Q: The target is a nuclear transport factor 2 family protein from an unclassified Flavobacterium.

Target sequence: MNIKNKQLIKDVFTQVVESTVVDEKIIADFFHPKYQQNVDGVQLDYSGFIQHMKAQKGIISNITVNFRNIVAEDELVFTNHDVIVTKNDGTIIKIHVLGEFRIAEGKIISCDELTRLEQGAPEDHNIGSMTE

Starting nanobody sequence: QVQLQESGGGLVQAGGSLRLSCAASGRTSDIGTMGWFRQAPGKEREFVAAVFLIDGDAYYADSVKGRFTISRDNAKNTVFLQMNSLKPEDTAVYYCAGLPPLFFSLRRSYFLYWGKGTQVTVSS

Predicted starting complex, target first:
Amino acid sequence: MNIKNKQLIKDVFTQVVESTVVDEKIIADFFHPKYQQNVDGVQLDYSGFIQHMKAQKGIISNITVNFRNIVAEDELVFTNHDVIVTKNDGTIIKIHVLGEFRIAEGKIISCDELTRLEQGAPEDHNIGSMTE
Amino acid sequence: QVQLQESGGGLVQAGGSLRLSCAASGRTSDIGTMGWFRQAPGKEREFVAAVFLIDGDAYYADSVKGRFTISRDNAKNTVFLQMNSLKPEDTAVYYCAGLPPLFFSLRRSYFLYWGKGTQVTVSS
Repeated sequence: MNIKNKQLIKDVFTQVVESTVVDEKIIADFFHPKYQQNVDGVQLDYSGFIQHMKAQKGIISNITVNFRNIVAEDELVFTNHDVIVTKNDGTIIKIHVLGEFRIAEGKIISCDELTRLEQGAPEDHNIGSMTE
Repeated sequence: QVQLQESGGGLVQAGGSLRLSCAASGRTSDIGTMGWFRQAPGKEREFVAAVFLIDGDAYYADSVKGRFTISRDNAKNTVFLQMNSLKPEDTAVYYCAGLPPLFFSLRRSYFLYWGKGTQVTVSS
């Protein structure tokens, strides 16, 4: 169970998240039709997730995910991971993510993520960044 | 480069209405979400509302739900904030802000593009 569920999450990241295309057949193999996600309070269902990924992948040339930790217990998988995005214009964005994934019927049925932008405004650094 | 220009601020009596506009120009393909933040004197800049341009899905701060409505006109690269039932505590500089379509999040740090702000003053 735990090893299988951890591998499912790793495979989702490789085949869906790190892909530069949105392949709905592959996504249906990994995600439950009742999928719900919450990222920093923004909630999407399955169709919303697909629609938003299409917008995301339209400006991305590369995504790499690096796991710091991944642990599983029963139907839950928790990740501590980094996402490194290269935009089509060469800009690099780094995001640190803590994620909770729930698996039902061998598919991801929910995701709850907290994220922090680590590097994100290289094009217009002084205008878009806020000195804190 | 992306540029955001606000308009529609001003002075209004409590209970009144204002409509803010924000026009985006430049490389607008790098804008997936547009929204509004506000900053009252001596306070931190706070989230007001945002709309995802791909689907029109909108999010509001609890303090403005039911009174403010955000909307979009994608043909003009413009978003609007309709502010009804205004209160003196709504007095602030209102900033238009934008973020790329990369993010599912509306955290303040993800908003890369900012307008110069427009003053809204609500008198009692």

A: All structures and effects on binding described here are computed predictions, not laboratory measurements.

Q: With residues numbered sequentially along each chain, what does isoleucine in place of the binder's Leu106, in CDR3, do?

A: The calculation strongly disfavors it. Leu106 rests against the target's Val42, whereas the isoleucine design has no reliable predicted pose. Both side chains are hydrophobic and equal in size, so the likely problem is shape: isoleucine branches next to the backbone. The starting nanobody remains the parent sequence.

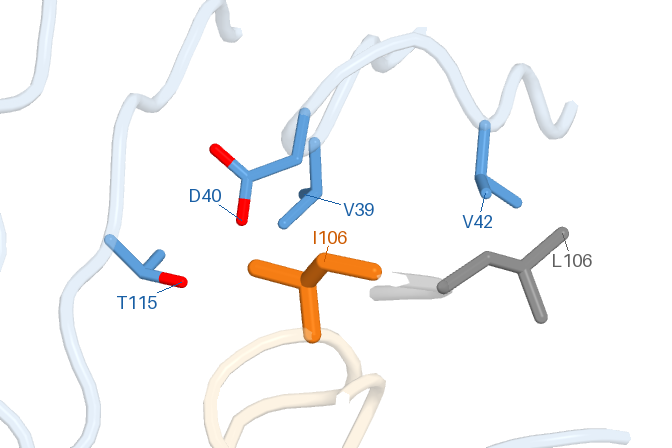
Isoleucine (orange) in place of Leu106 (gray), overlaid on the parent's pose, with target residues Val39, Asp40, Val42 and Thr115 in blue. In every panel, a dashed line is a polar contact in that particular model; a bond that most other predictions lack is treated as absent in the text.

Q: What about tyrosine in place of Leu102 together with leucine in place of Tyr110, both in CDR3?

A: The pair is predicted to destabilize the complex greatly and is dropped. In the parent, Leu102 lies against the target's Ile59, Ile60, Lys87 and Ile93, with a backbone hydrogen bond to Gln56. Tyr110 hydrogen-bonds to the target's Thr115 and touches Leu117. The new design cannot be placed with confidence. Crowding at 102 or a lost hydroxyl at 110 could be responsible.

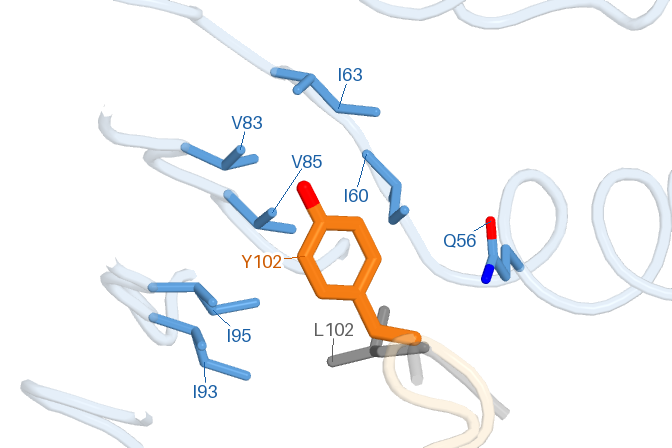
Tyrosine in place of Leu102, overlaid on the parent's pose, near target residues Gln56, Ile60, Val85 and Ile93.

Q: And lysine in place of Arg107, in CDR3?

A: This swap is favored by the calculation and enters the parent sequence. Like arginine, lysine lies against the target's Asp40, forms a salt bridge with it and hydrogen-bonds to the backbone of Thr115. A positive charge suits that acidic spot, but the unchanged contacts do not explain lysine's advantage.

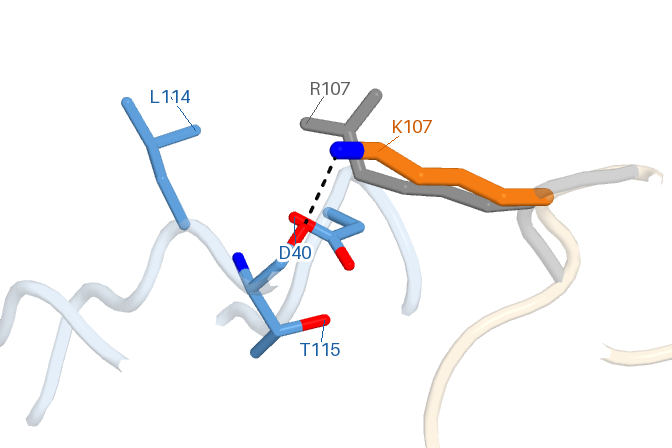
Lysine in place of Arg107, with target residues Asp40, Leu114 and Thr115.

Q: How does phenylalanine in place of Leu112, further along CDR3, fare?

A: It is predicted to stabilize the complex and is carried forward. Leucine only grazes the target's Gly120, Ala121 and Ile127, while phenylalanine settles against Ile93, Leu117, Gly120, Ala121 and Pro122. The broader ring probably covers a largely nonpolar patch that leucine hardly reaches.

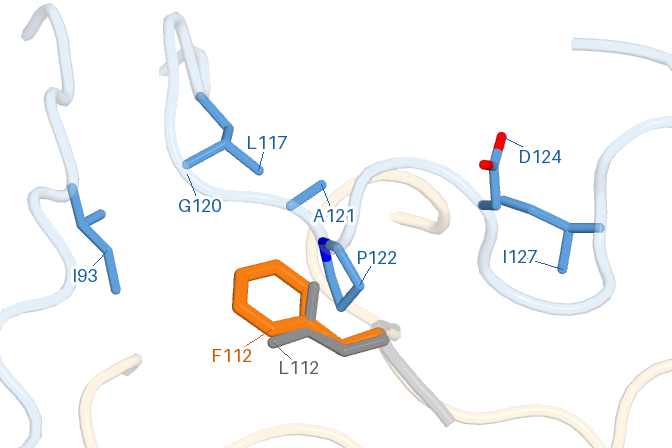
Phenylalanine in place of Leu112, with target residues including Ile93, Leu117, Gly120, Ala121 and Pro122.

Q: What happens with tyrosine in place of Phe104, in CDR3?

A: Predicted stability is about the same, so the parent sequence stays. Phenylalanine contacts the target's Val39, Leu44, Phe49 and His52. Tyrosine trades Phe49 for Gln56, to which it also hydrogen-bonds, and the binder's Ile54 gains a backbone hydrogen bond to the target's Gln51. The new bonds may merely repay the cost of taking polar groups out of water.

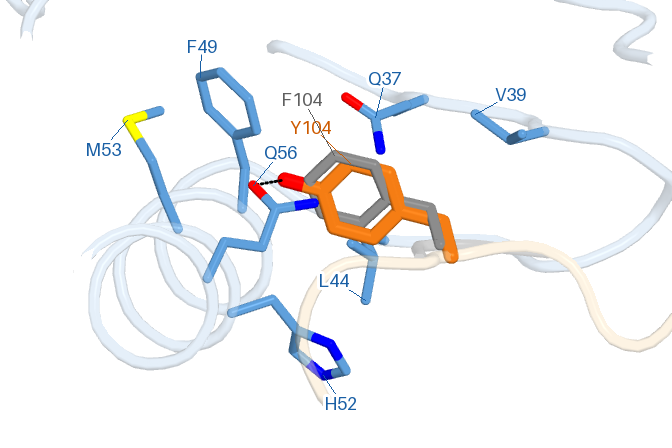
Tyrosine in place of Phe104, with target residues including Val39, Leu44, Phe49, His52 and Gln56.

Q: And leucine in place of its neighbor, Phe103?

A: That design is disfavored by the calculation, and phenylalanine stays. The ring spans the target's Ile93, Ile95 and Leu117, but leucine reaches only Ile95. The binder's Leu102 also loses touch with the target's Ile59. This hydrophobic strand surface seems to need the larger side chain.

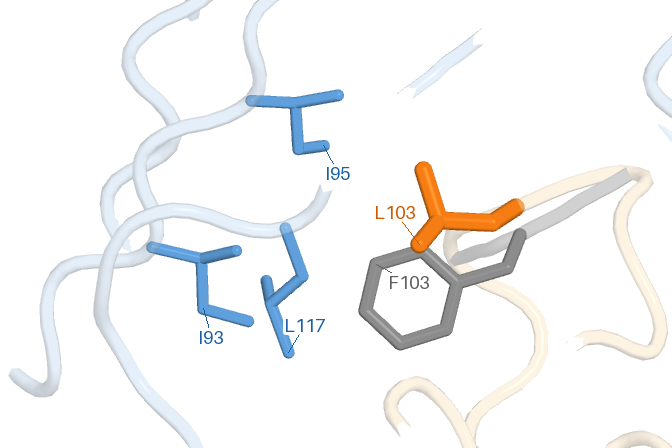
Leucine in place of Phe103, with target residues Ile93, Ile95 and Leu117.

Q: What does tryptophan in place of Tyr110 do?

A: A large destabilization is predicted, so it is not kept. Tyrosine hydrogen-bonds to the target's Thr115 and to the backbone of Leu117, and leans on Leu117 too. Tryptophan keeps the Thr115 bond and adds contact with Ile95, but loses the backbone bond, while the binder's Phe104 parts from the target's Phe49. Extra surface apparently cannot replace tyrosine's precise fit.

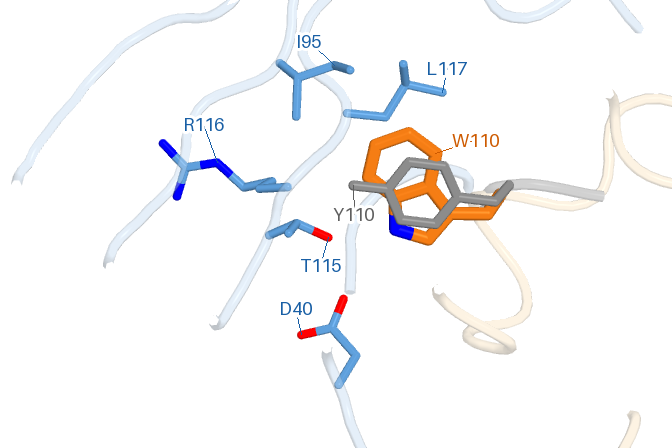
Tryptophan in place of Tyr110, with target residues including Ile95, Thr115 and Leu117.

Q: What about valine in place of Arg27, in CDR1?

A: The calculation is essentially indifferent, and the parent sequence stands. Arginine forms a salt bridge with Asp89 in a target loop, whereas valine makes no lasting contact. That bridge seems to contribute little, perhaps because water competes for both charges.

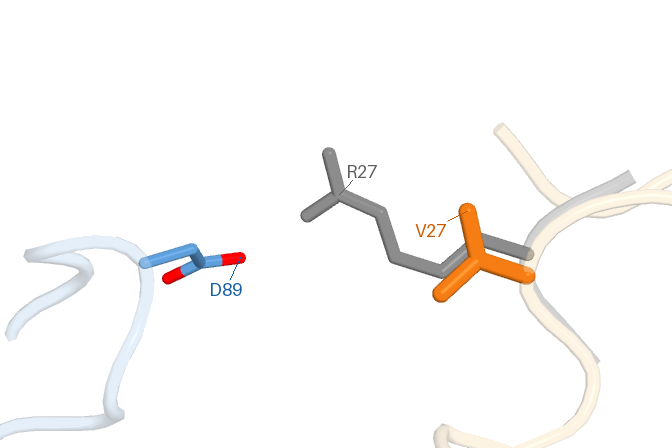
Valine in place of Arg27, with target residue Asp89.

Q: How about serine in place of Tyr59, in CDR2, with glutamine in place of Leu102?

A: Together they are strongly disfavored and set aside. Tyr59 covers the target's Val42 and hydrogen-bonds to the backbone of Gln43; serine does neither. Gln102 keeps the backbone bond to the target's Gln56 and contact with Lys87, but gives up Ile59 and Ile93.

Elsewhere, the binder's Asp55 and Phe112 lose their links to the target's His52 and Ile93, respectively, while its Ile54 gains contact with Ala55 and its Lys107 bridges to Asp40. Lost hydrophobic contact is a plausible cause, though neither swap can be blamed alone.

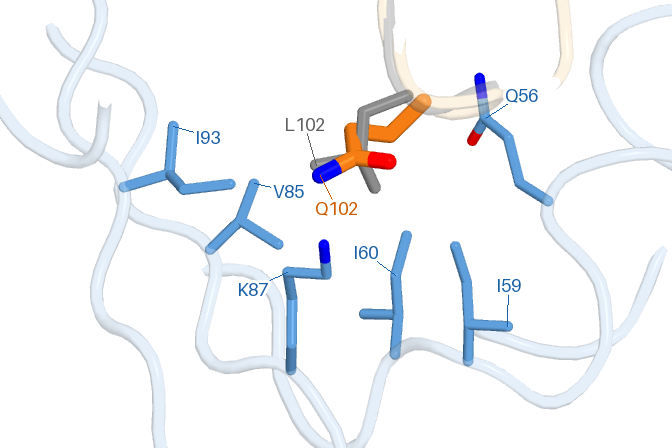
Glutamine in place of Leu102, with target residues including Gln56, Ile59, Lys87 and Ile93.

Q: And alanine in place of Pro100, in CDR3?

A: No real change in stability is predicted, so proline stays. Either residue only brushes the target's Ile59, which may explain the tolerance. Nearby shifts bring no net benefit: among them, the binder's Ser109 and Tyr110 pick up the target's Leu117 and Ile95, respectively, while its Phe104 loses the target's Phe49.

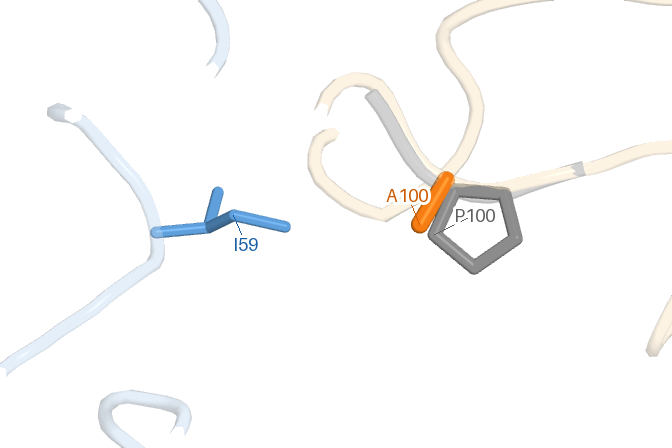
Alanine in place of Pro100, with target residue Ile59.

Q: What comes of valine in place of Ile54, in CDR2, plus glutamate in place of Leu102?

A: The design is neither favored nor disfavored, and the parent sequence is retained. Valine keeps isoleucine's contacts with Gln51 and His52 on a target helix and adds Ala55, which the binder's Pro101 loses. Glutamate gives up the target's Ile59, Ile93 and the Gln56 hydrogen bond, but forms a salt bridge with Lys87. That charge pair may offset the losses, or valine may be compensating.

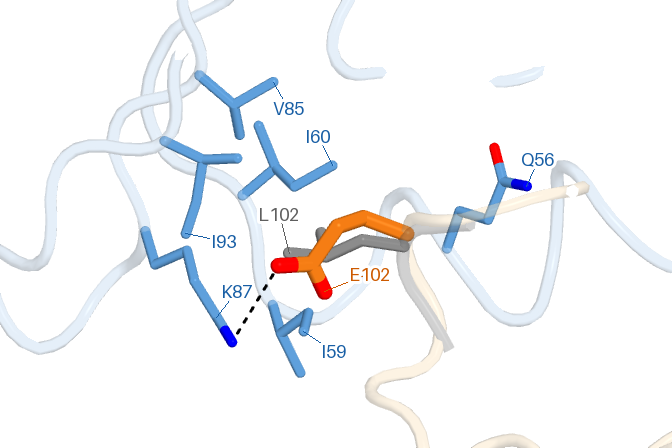
Glutamate in place of Leu102, with target residues including Gln56, Ile59, Lys87 and Ile93.

Q: What about lysine in place of Arg27?

A: It comes out level in the calculation, and arginine stays. Lysine preserves the salt bridge to the target's Asp89. Since valine does about as well without one, this position appears to matter little.

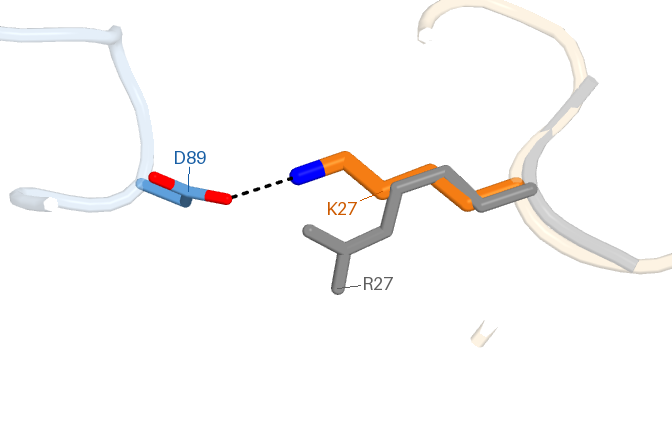
Lysine in place of Arg27, with target residue Asp89.

Q: How does the design with isoleucine in place of Phe104 and tryptophan in place of Phe111, both in CDR3, fare?

A: The calculation favors it, and both swaps join the parent sequence. Ile104 keeps the target's Val39, Leu44 and His52 and exchanges Phe49 for Val42. Neither residue at 111 touches the target consistently.

The binder's Leu102 moves from the target's Ile59 to Val85, and its Ser109 gains Leu117, while its Asp55 and Pro101 lose the target's His52 and Ala55, respectively. Isoleucine may fit the nonpolar surface better, or tryptophan may support the loop's shape; the credit cannot be divided.

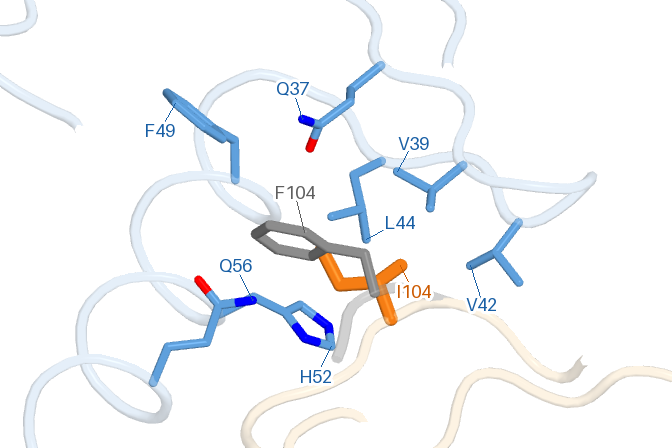
Isoleucine in place of Phe104, with target residues including Val39, Val42, Leu44 and His52.

Q: And histidine in place of Tyr110?

A: This swap is predicted to destabilize the complex severely and is discarded. No trustworthy pose emerges, so its contacts are unknown. The shorter histidine probably cannot reproduce tyrosine's hydrogen bonds to the target's Thr115 and Leu117 backbone, in keeping with the tryptophan result.

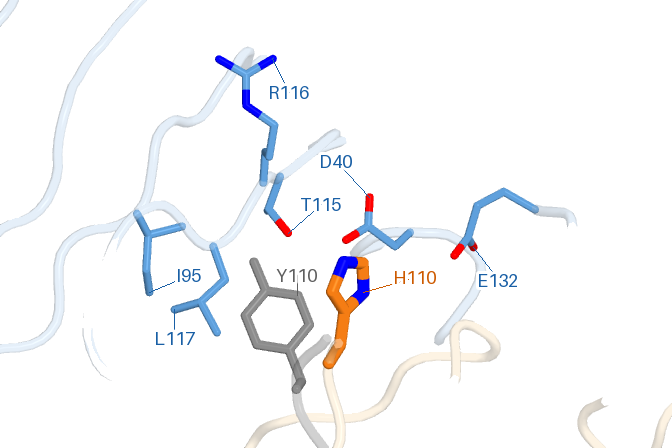
Histidine in place of Tyr110, overlaid on the parent's pose, near target residues Ile95, Thr115 and Leu117.

Q: What happens with phenylalanine in place of Tyr59 and leucine in place of Lys107?

A: The pair is heavily disfavored by the calculation, leaving the parent sequence unchanged. How this design would sit on the target is uncertain. Phenylalanine lacks the hydroxyl for bonding to the target's Gln43 backbone, and leucine can supply neither lysine's salt bridge to Asp40 nor its hydrogen bond to the Thr115 backbone. Either swap, or both, could account for the result.

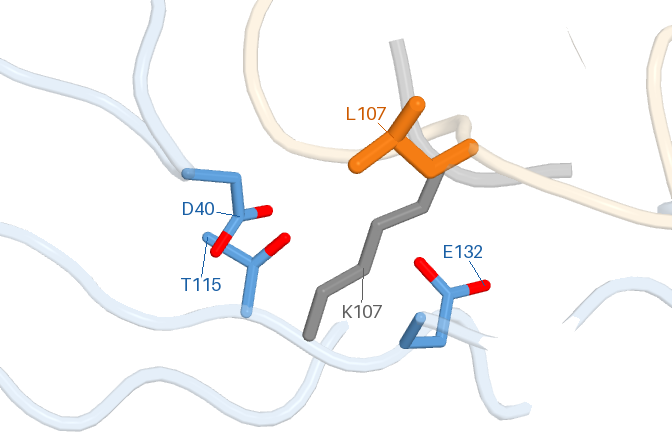
Leucine in place of Lys107, overlaid on the parent's pose, with target residues Asp40, Thr115 and Glu132.

Q: What does threonine in place of Ser105, in CDR3, do?

A: It is predicted to destabilize the complex sharply, so serine stays. Both residues touch and hydrogen-bond to the target's Asp40. The binder's Ser109 and Phe112 lose contact with the target's Leu117, while its Tyr110 gains a bond to the target's Arg116 backbone. The added methyl may nudge the loop, but these shifts do not fully explain so large an effect.

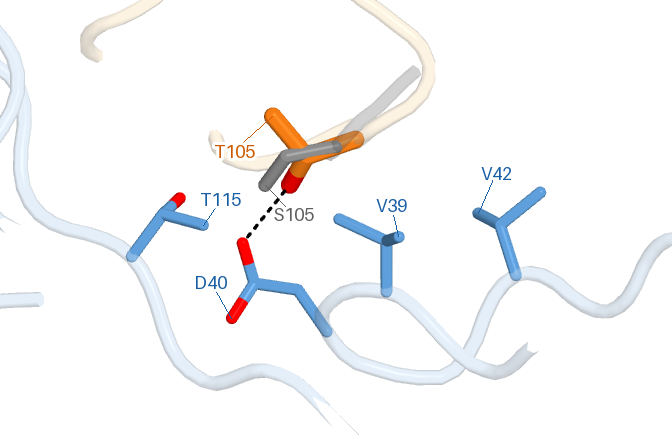
Threonine in place of Ser105, with target residues Val39, Asp40, Val42 and Thr115.

Q: Which design is best overall?

A: The one with isoleucine in place of Phe104, lysine in place of Arg107, tryptophan in place of Phe111 and phenylalanine in place of Leu112. The calculation strongly favors it over the start, and its interface is modelled with confidence.

Final sequence: QVQLQESGGGLVQAGGSLRLSCAASGRTSDIGTMGWFRQAPGKEREFVAAVFLIDGDAYYADSVKGRFTISRDNAKNTVFLQMNSLKPEDTAVYYCAGLPPLFISLKRSYWFYWGKGTQVTVSS

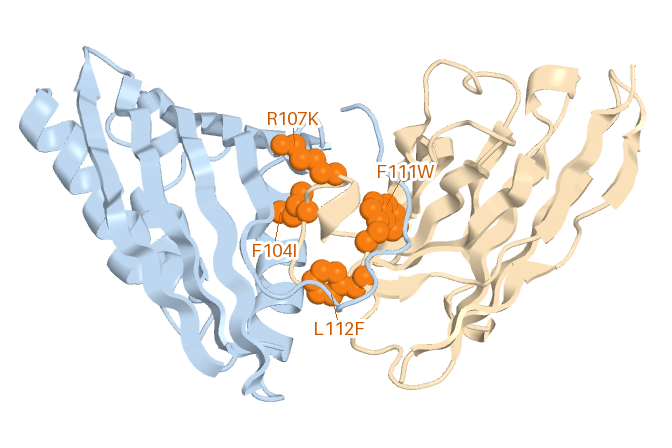
The whole final complex, with the target pale blue, the binder pale orange and the side chains that differ from the start as orange spheres.

Q: What does this target want from a binder?

A: The predictions favor an interface carried mainly by CDR3, with hydrophobic side chains of particular shapes. Phenylalanines at 103 and 112 cover the surface around the target's Ile93 and Leu117, and Leu106 meets its Val42. Position 104 accepts phenylalanine or tyrosine against the target's Val39 and Leu44, and isoleucine there is favored in combination with Trp111.

They also favor well-placed polar groups: a small serine at 105 and a positive residue at 107, preferably lysine, facing the target's Asp40, and tyrosine at 110 bonding to its Thr115 and Leu117 backbone. The binder's Tyr59 and Leu102 look worth keeping, though that evidence comes only from paired swaps, and glutamate at 102 is tolerated alongside Val54. Positions 27 and 100 appear permissive.

The calculations argue against branching next to the backbone at 105 or 106, shrinking Phe103, replacing Tyr110, or removing the hydroxyl at 59 together with the charge at 107.